Target, an archaeal pyridoxamine 5'-phosphate oxidase family protein: MVGRMETQDNLRRFFSSQSLGVLATEGDGKPHTSLVAFAFTEDLKKIIFATTRASRKCSNIIFNPNVAMLVDNRVNTIMDFKDAMAVTALGKAREPKGVEREGLLRLYMERHDYLGDFAESPTIALLVIDVEMYNIVTRFQRVLELKMHG

Starting design, a 94-residue minibinder: GWEELKKASVALLKEMLPSLEKMEKEFKKAEKELKASGGKSSSEGGITAEQVAKMRLDVNNLALFILDELADIEGADDPELVQKTYEVLEKISQ

Predicted complex (target, then binder):
Amino acid sequence: MVGRMETQDNLRRFFSSQSLGVLATEGDGKPHTSLVAFAFTEDLKKIIFATTRASRKCSNIIFNPNVAMLVDNRVNTIMDFKDAMAVTALGKAREPKGVEREGLLRLYMERHDYLGDFAESPTIALLVIDVEMYNIVTRFQRVLELKMHG
Amino acid sequence: GWEELKKASVALLKEMLPSLEKMEKEFKKAEKELKASGGKSSSEGGITAEQVAKMRLDVNNLALFILDELADIEGADDPELVQKTYEVLEKISQ
């Protein structure tokens, strides 16, 4: 009991401190990684990002929705011994529509107000990851799995 | 179709970079001025050098994201994958 609510609060603070994540997608048997500017829902069940429809990541997701996103705060200094954290979100990506899209776009623009015109362009897909699990690694060998299914 | 989508995507991304670079330069100047005044706002609002440095970092991260998006367009060059992507996007746009 004690671990879940505190873990979620820590994850929200961590995500609030980071603007970019590394998204992993797969196409034609090949892994691909790229940067995303991400937002997240308060319940941590959804991660939102936007990408050009012409991107490799967008193409990969269309044919294989399974994705992973890694976010870390390493600065490659001695402070990492105390403060380093890495989080992997695992789930399935999709393009939301209608009212759901409108709400998720608002969250995205609240996090990335400089990207508003970008996110509303017709060449851009707003995508959401339905998160199935978080793997959380901290400096003191605390490896946590947070399942979001259900 | 595909070539027009790529061209429009590239144009959008390239138009964003000068604005971000300008904002970064303005934040850099503001940060220097705040540090020269002992970290206090010299004119208004009480904004700190640390807050301006965070804004500058955010703008730099977004510029990096935009550059990575431009690079990722070139990565979507498999003709079969491109064709299937375009077919799906047409269905979605209906």

The site combines a hydrophobic patch (target Tyr114, Leu115, Phe118 and Ile124) with a mostly polar stretch (target Thr51 to Lys57), and target Ser19 and Leu20 lie at one edge. The binder covers it mainly with its first and second helices. Nothing here is measured in a lab: the structures are computed, and each effect is judged from the modelled interface.

What happens with glutamine in place of Leu57 and proline in place of Glu74 in the starting binder?

Result: The pair is predicted to improve binding and becomes the current lead. Binder position 57, in the second helix, has no steady target contact before or after, and Pro74, in the following loop, only grazes target Ala54 and Arg56. Proline may stiffen that loop, but the contacts do not explain the gain.

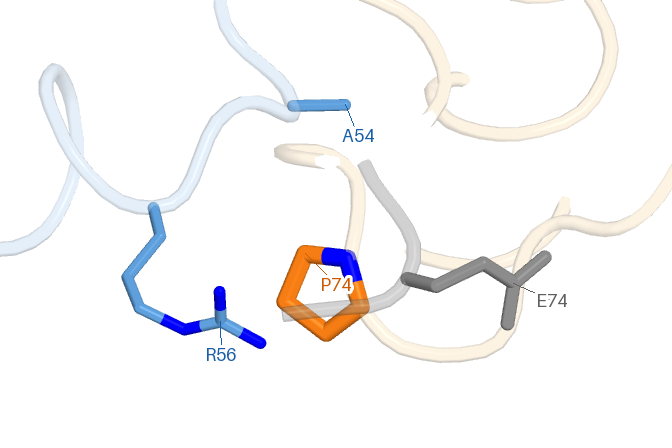
Proline (orange) in place of Glu74 (gray) on the binder, with target Ala54 and Arg56 (blue). Here and below, any dashes link polar atoms that lie close in one sampled model; some don't hold up in repeat predictions, and the text doesn't count them.

How does isoleucine in place of the binder's new Pro74 fare?

Result: Predicted binding is essentially unchanged, so proline stays. Ile74 forms a backbone hydrogen bond with target Ala54 and rests against Ser55 and Arg56, yet this closer fit brings no evident benefit.

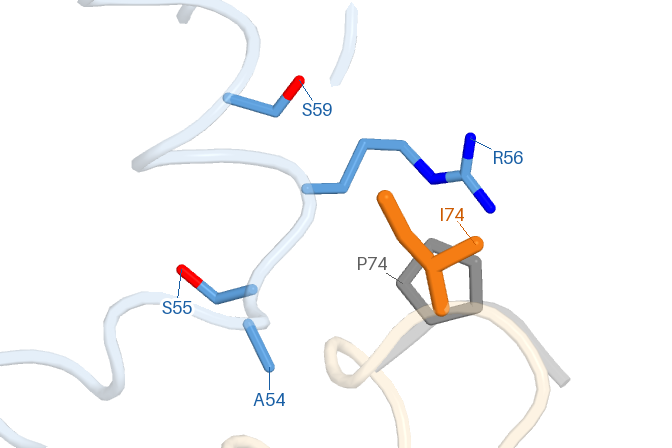
Isoleucine in place of binder Pro74, with target Ala54, Ser55 and Arg56.

What if the binder has isoleucine in place of Leu5, methionine in place of Glu69 and asparagine in place of Asp72?

Result: This step is predicted to impair binding severely. Binder Glu69, in the second helix, hydrogen-bonds to target Thr51 and the Thr52 backbone and forms a salt bridge with Lys57, whereas methionine merely touches the threonines. Asn72 gives up salt bridges to target Arg56 and Lys57, and Ile5 loses target Thr123. Removing negative charge beside a basic patch is a plausible cause.

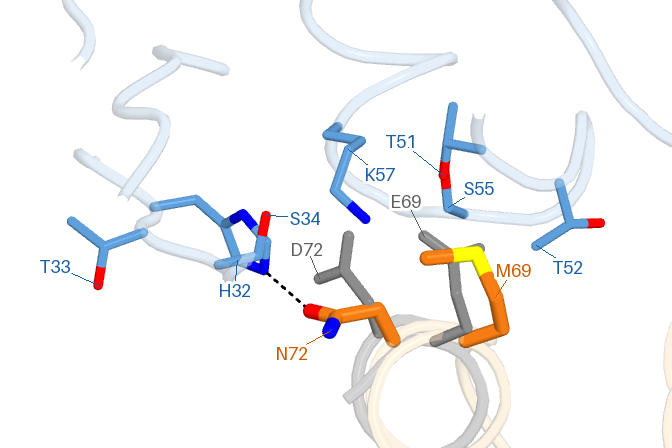
Methionine and asparagine in place of binder Glu69 and Asp72, with target His32, Thr51, Thr52 and Lys57.

What follows from tyrosine in place of binder Glu69 and leucine in place of Ile73?

Result: Together they are predicted to impair binding greatly. Tyr69 reaches target Thr123 and Ile124 but lacks glutamate's polar links to Thr51, Thr52 and Lys57, which may matter more. In the binder's loop, Leu73 only brushes target Ala54, where isoleucine sits snugly.

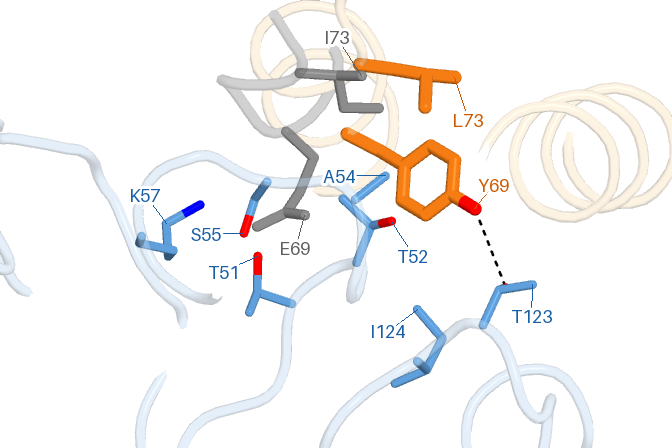
Tyrosine and leucine in place of binder Glu69 and Ile73, with target Thr52, Ala54, Thr123 and Ile124.

How does the binder respond to phenylalanine in place of Leu62 and lysine in place of Glu69?

Result: Binding is predicted to be strongly impaired. Phe62, in the second helix, extends its contact from target Tyr114 to Leu115 and Phe118. Lys69, however, puts a positive charge near target Lys57, and trading a salt bridge for repulsion probably outweighs any extra packing.

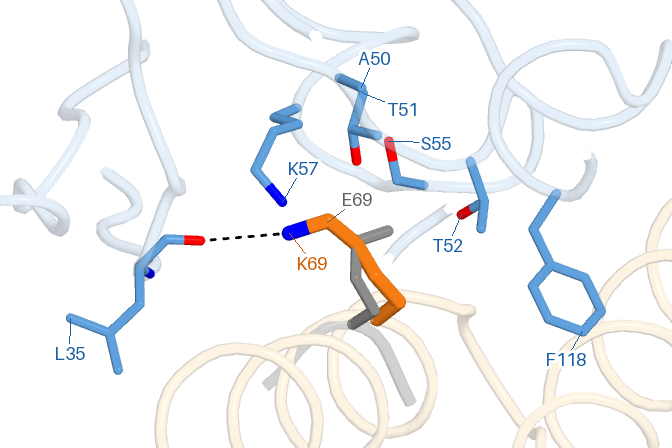
Lysine in place of binder Glu69, with target Leu35, Thr51, Thr52 and Lys57.

What about leucine in place of Phe65 and serine in place of Asp72, both in the binder's second helix?

Result: Predicted binding holds level, and the current lead stands. Leu65 keeps target Leu115 but lets go of Ala37 and Phe118. Ser72 loses the salt bridges while retaining the backbone hydrogen bond to target Arg56. Neither the ring nor this particular charge seems essential.

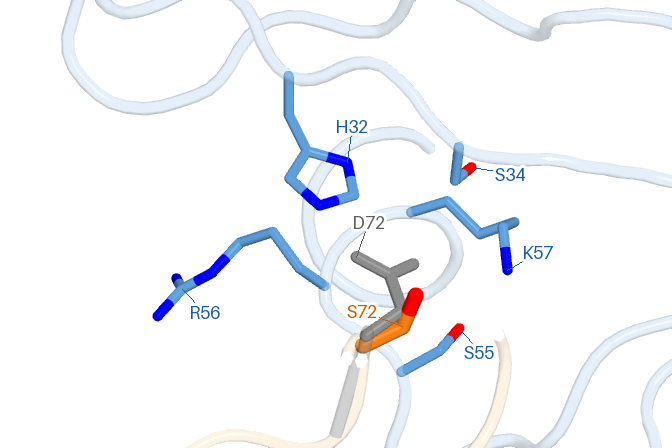
Serine in place of binder Asp72, with target Ser55, Arg56 and Lys57.

What is the effect of asparagine in place of binder Leu13, phenylalanine in place of Met23 and glycine in place of Glu69?

Result: The combination is predicted to impair binding. In the binder's first helix, Asn13 loses leucine's contact with target Phe118, while Phe23 still meets target Tyr114. Gly69 has no side chain to bond with target Thr51, Thr52 or Lys57. Either loss could contribute.

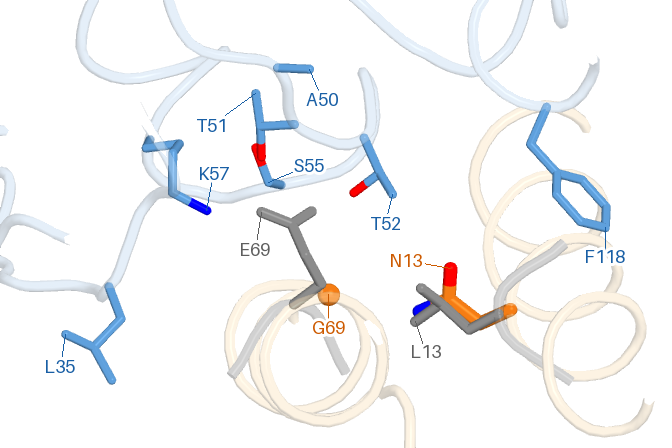
Asparagine and glycine in place of binder Leu13 and Glu69, with target Thr51, Thr52, Lys57 and Phe118.

What does glycine in place of binder Asp72 do alone?

Result: It leaves predicted binding much the same and is not kept. The salt bridges to target Arg56 and Lys57 vanish, but the backbone hydrogen bond to Arg56 survives, suggesting that the main chain suffices in this design.

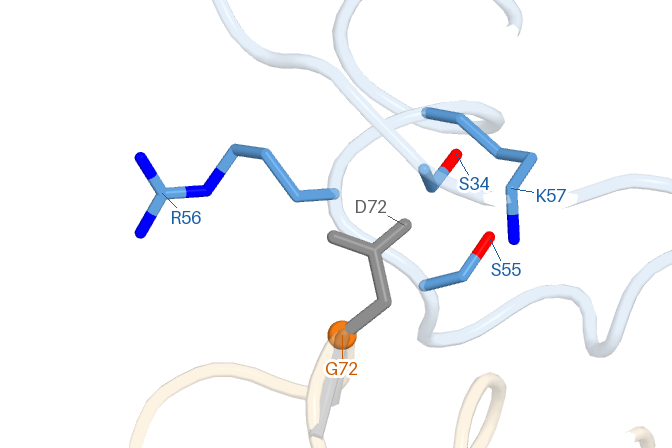
Glycine in place of binder Asp72, with target Ser55, Arg56 and Lys57.

And asparagine in place of Asp68, in the binder's second helix?

Result: This substitution is predicted to improve binding and joins the current lead. Asn68 stays against target Leu35 but loses the hydrogen bond to its backbone and the contact with Ser34. Elsewhere, binder Lys54 gains a salt bridge to target Asp113. The contacts offer no clear explanation, though a neutral amide may cost less to bury than a carboxylate.

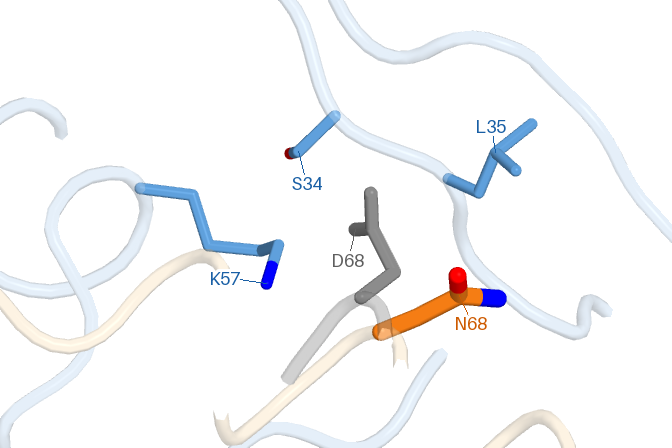
Asparagine in place of binder Asp68, with target Ser34, Leu35 and Lys57.

What comes of threonine in place of both Ser9 and Asn61, with methionine in place of Leu62, on the binder?

Result: No real change in binding is predicted, so the current lead remains. Thr61 adds target Leu20 and Met62 adds target Phe118, while Thr9, in the first helix, loses a hydrogen bond to the target's Ala54 backbone. Gains and losses may cancel.

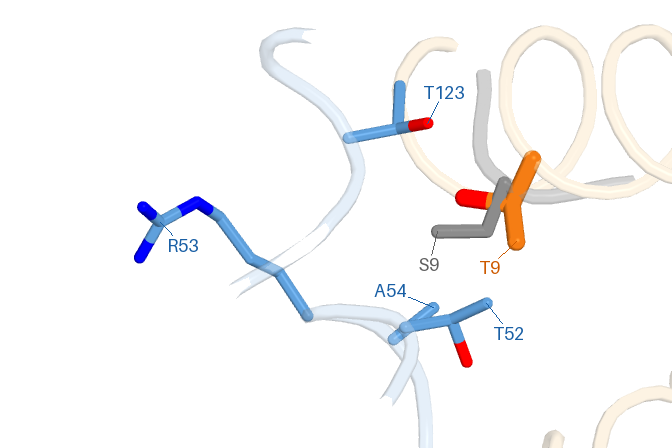
Threonine in place of binder Ser9, with target Thr52 and Ala54.

How does the binder do with glycine in place of Ala8, tyrosine in place of Glu15 and asparagine in place of Asp72?

Result: These substitutions are predicted to impair binding. Binder positions 8 and 15 only skim the target before and after. Asn72 loses the salt bridge to target Lys57, but serine and glycine lose it harmlessly in an earlier lead. The charge may matter more now that position 68 is neutral, or Gly8 may loosen the first helix; the contacts cannot settle it.

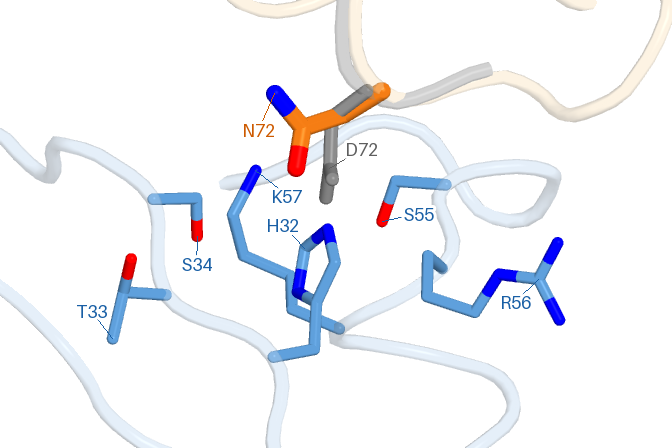
Asparagine in place of binder Asp72, with target His32, Arg56 and Lys57.

What happens with isoleucine in place of binder Asn61, glutamate in place of Phe65 and lysine in place of Glu69?

Result: A large impairment of binding is predicted. Ile61 adds contact with target Ser19, but Glu65 brings a charge against the target's hydrophobic Ala37 and Leu115. Lys69 abandons target Thr51, Thr52 and Lys57 for Ile124. Both charges are probably misplaced.

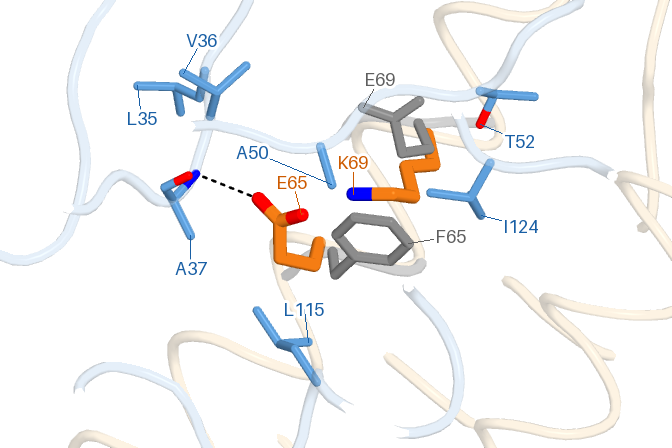
Glutamate and lysine in place of binder Phe65 and Glu69, with target Ala37, Thr52, Leu115 and Ile124.

What if the binder carries glutamate in place of Ala11 and threonine in place of Asn61?

Result: The predicted effect on binding is neutral, and neither is retained. Binder position 11 has no lasting target contact either way. Thr61 hydrogen-bonds to target Ser19 and touches Leu20, but losses elsewhere, including the salt bridge to target Asp113, may offset this.

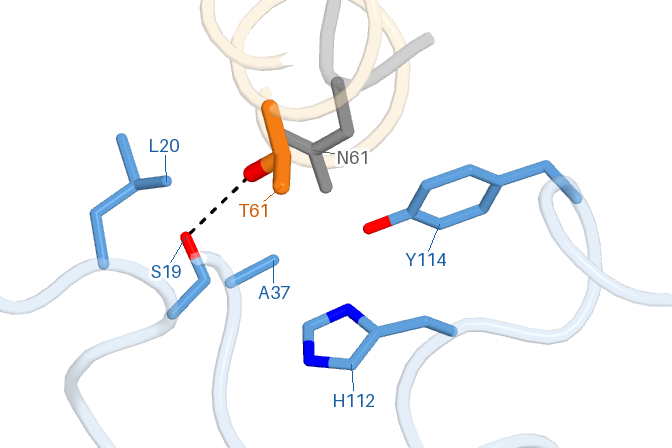
Threonine in place of binder Asn61, with target Ser19, Leu20 and Tyr114.

How does tyrosine in place of binder Glu69 fare by itself?

Result: It is predicted to impair binding. The ring lies against target Thr51, Thr52 and Ile124, and tyrosine hydrogen-bonds to target Thr123, but glutamate's hydrogen bonds and salt bridge are gone. This step isolates position 69 and suggests that added bulk cannot replace that polar network.

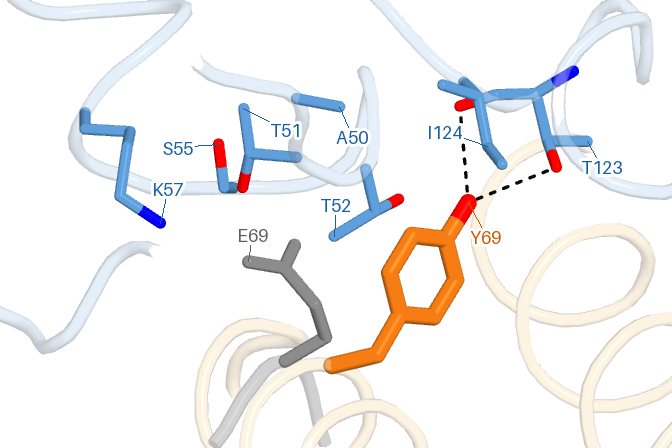
Tyrosine in place of binder Glu69, with target Thr51, Thr52, Lys57, Thr123 and Ile124.

What about threonine in place of Asn61, glutamine in place of Leu64 and valine in place of Phe65, along the binder's second helix?

Result: The trio is predicted to improve binding and gives the current lead. Thr61 hydrogen-bonds to target Ser19 and nestles against Leu20 and Tyr114. Gln64 makes firmer contact with target Leu20, and Val65 keeps target Leu115 while exchanging Ile124 for Phe118. Since Thr61 also appears in neutral steps, the gain may depend on its new neighbors or on the combination.

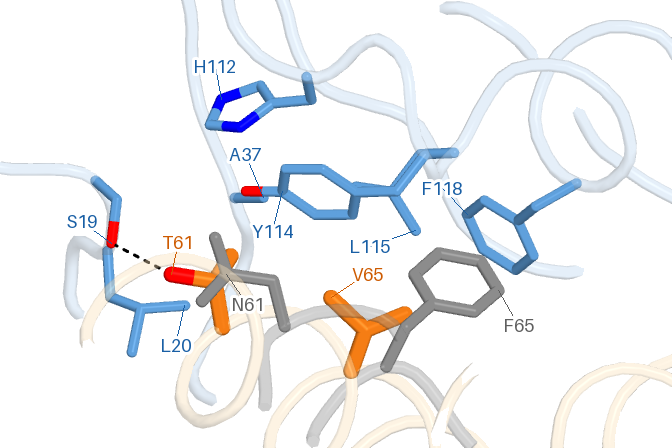
Threonine and valine in place of binder Asn61 and Phe65, with target Ser19, Leu20, Tyr114, Leu115 and Phe118.

What follows from alanine in place of binder Leu12, aspartate in place of Met16 and asparagine in place of Glu69?

Result: This set is predicted to impair binding sharply. In the first helix, Ala12 no longer reaches target Phe118, Ser121 or Ile124, and Asp16 replaces hydrophobic contact at target Phe118 with a charge. Asn69 preserves the hydrogen bonds to target Thr51 and Thr52 but not the salt bridge to Lys57. Lost packing and lost charge pairing may both count.

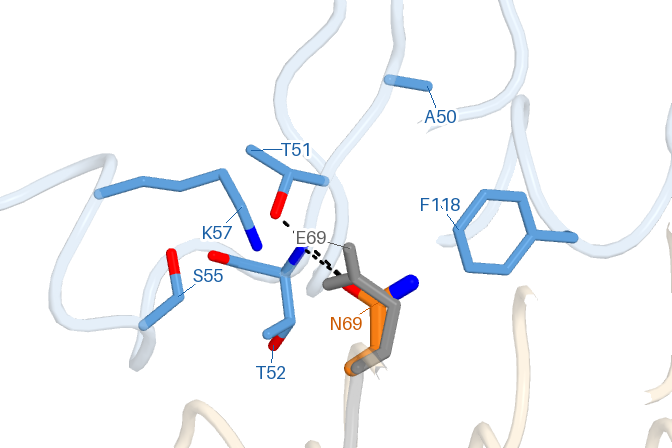
Asparagine in place of binder Glu69, with target Thr51, Thr52, Lys57 and Phe118.

The best design overall, predicted to bind far better than the start, carries Gln57, Thr61, Gln64, Val65, Asn68 and Pro74: GWEELKKASVALLKEMLPSLEKMEKEFKKAEKELKASGGKSSSEGGITAEQVAKMRQDVNTLAQVILNELADIPGADDPELVQKTYEVLEKISQ

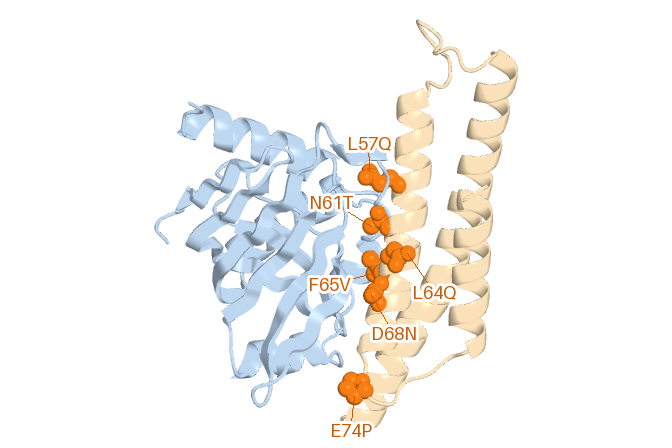
The final complex, with the target pale blue, the binder pale orange and side chains that differ from the start as orange spheres.

Most consistently, the predictions favor glutamate at binder position 69, bonded to target Thr51, Thr52 and Lys57. Every design that replaces it fares worse, although only tyrosine is tested alone. They also appear to favor sizable hydrophobic side chains at binder positions 12 and 16, over target Phe118, while nonpolar residues at 23 and 62 cover target Tyr114.

Along the binder's second helix, the favored pattern is neutral Asn68 beside target Leu35, plus Thr61, Gln64 and Val65 as a group spanning target Ser19, Leu20 and the hydrophobic patch. Binder Gln57 and Pro74 are favored as a pair. Position 65 needs no aromatic ring, and position 72 can tolerate small residues that keep its backbone bond to target Arg56. The changes to avoid are positive charge near target Lys57 and, more tentatively, acidic side chains against target Leu115 and Phe118 or a shortened side chain at binder position 12.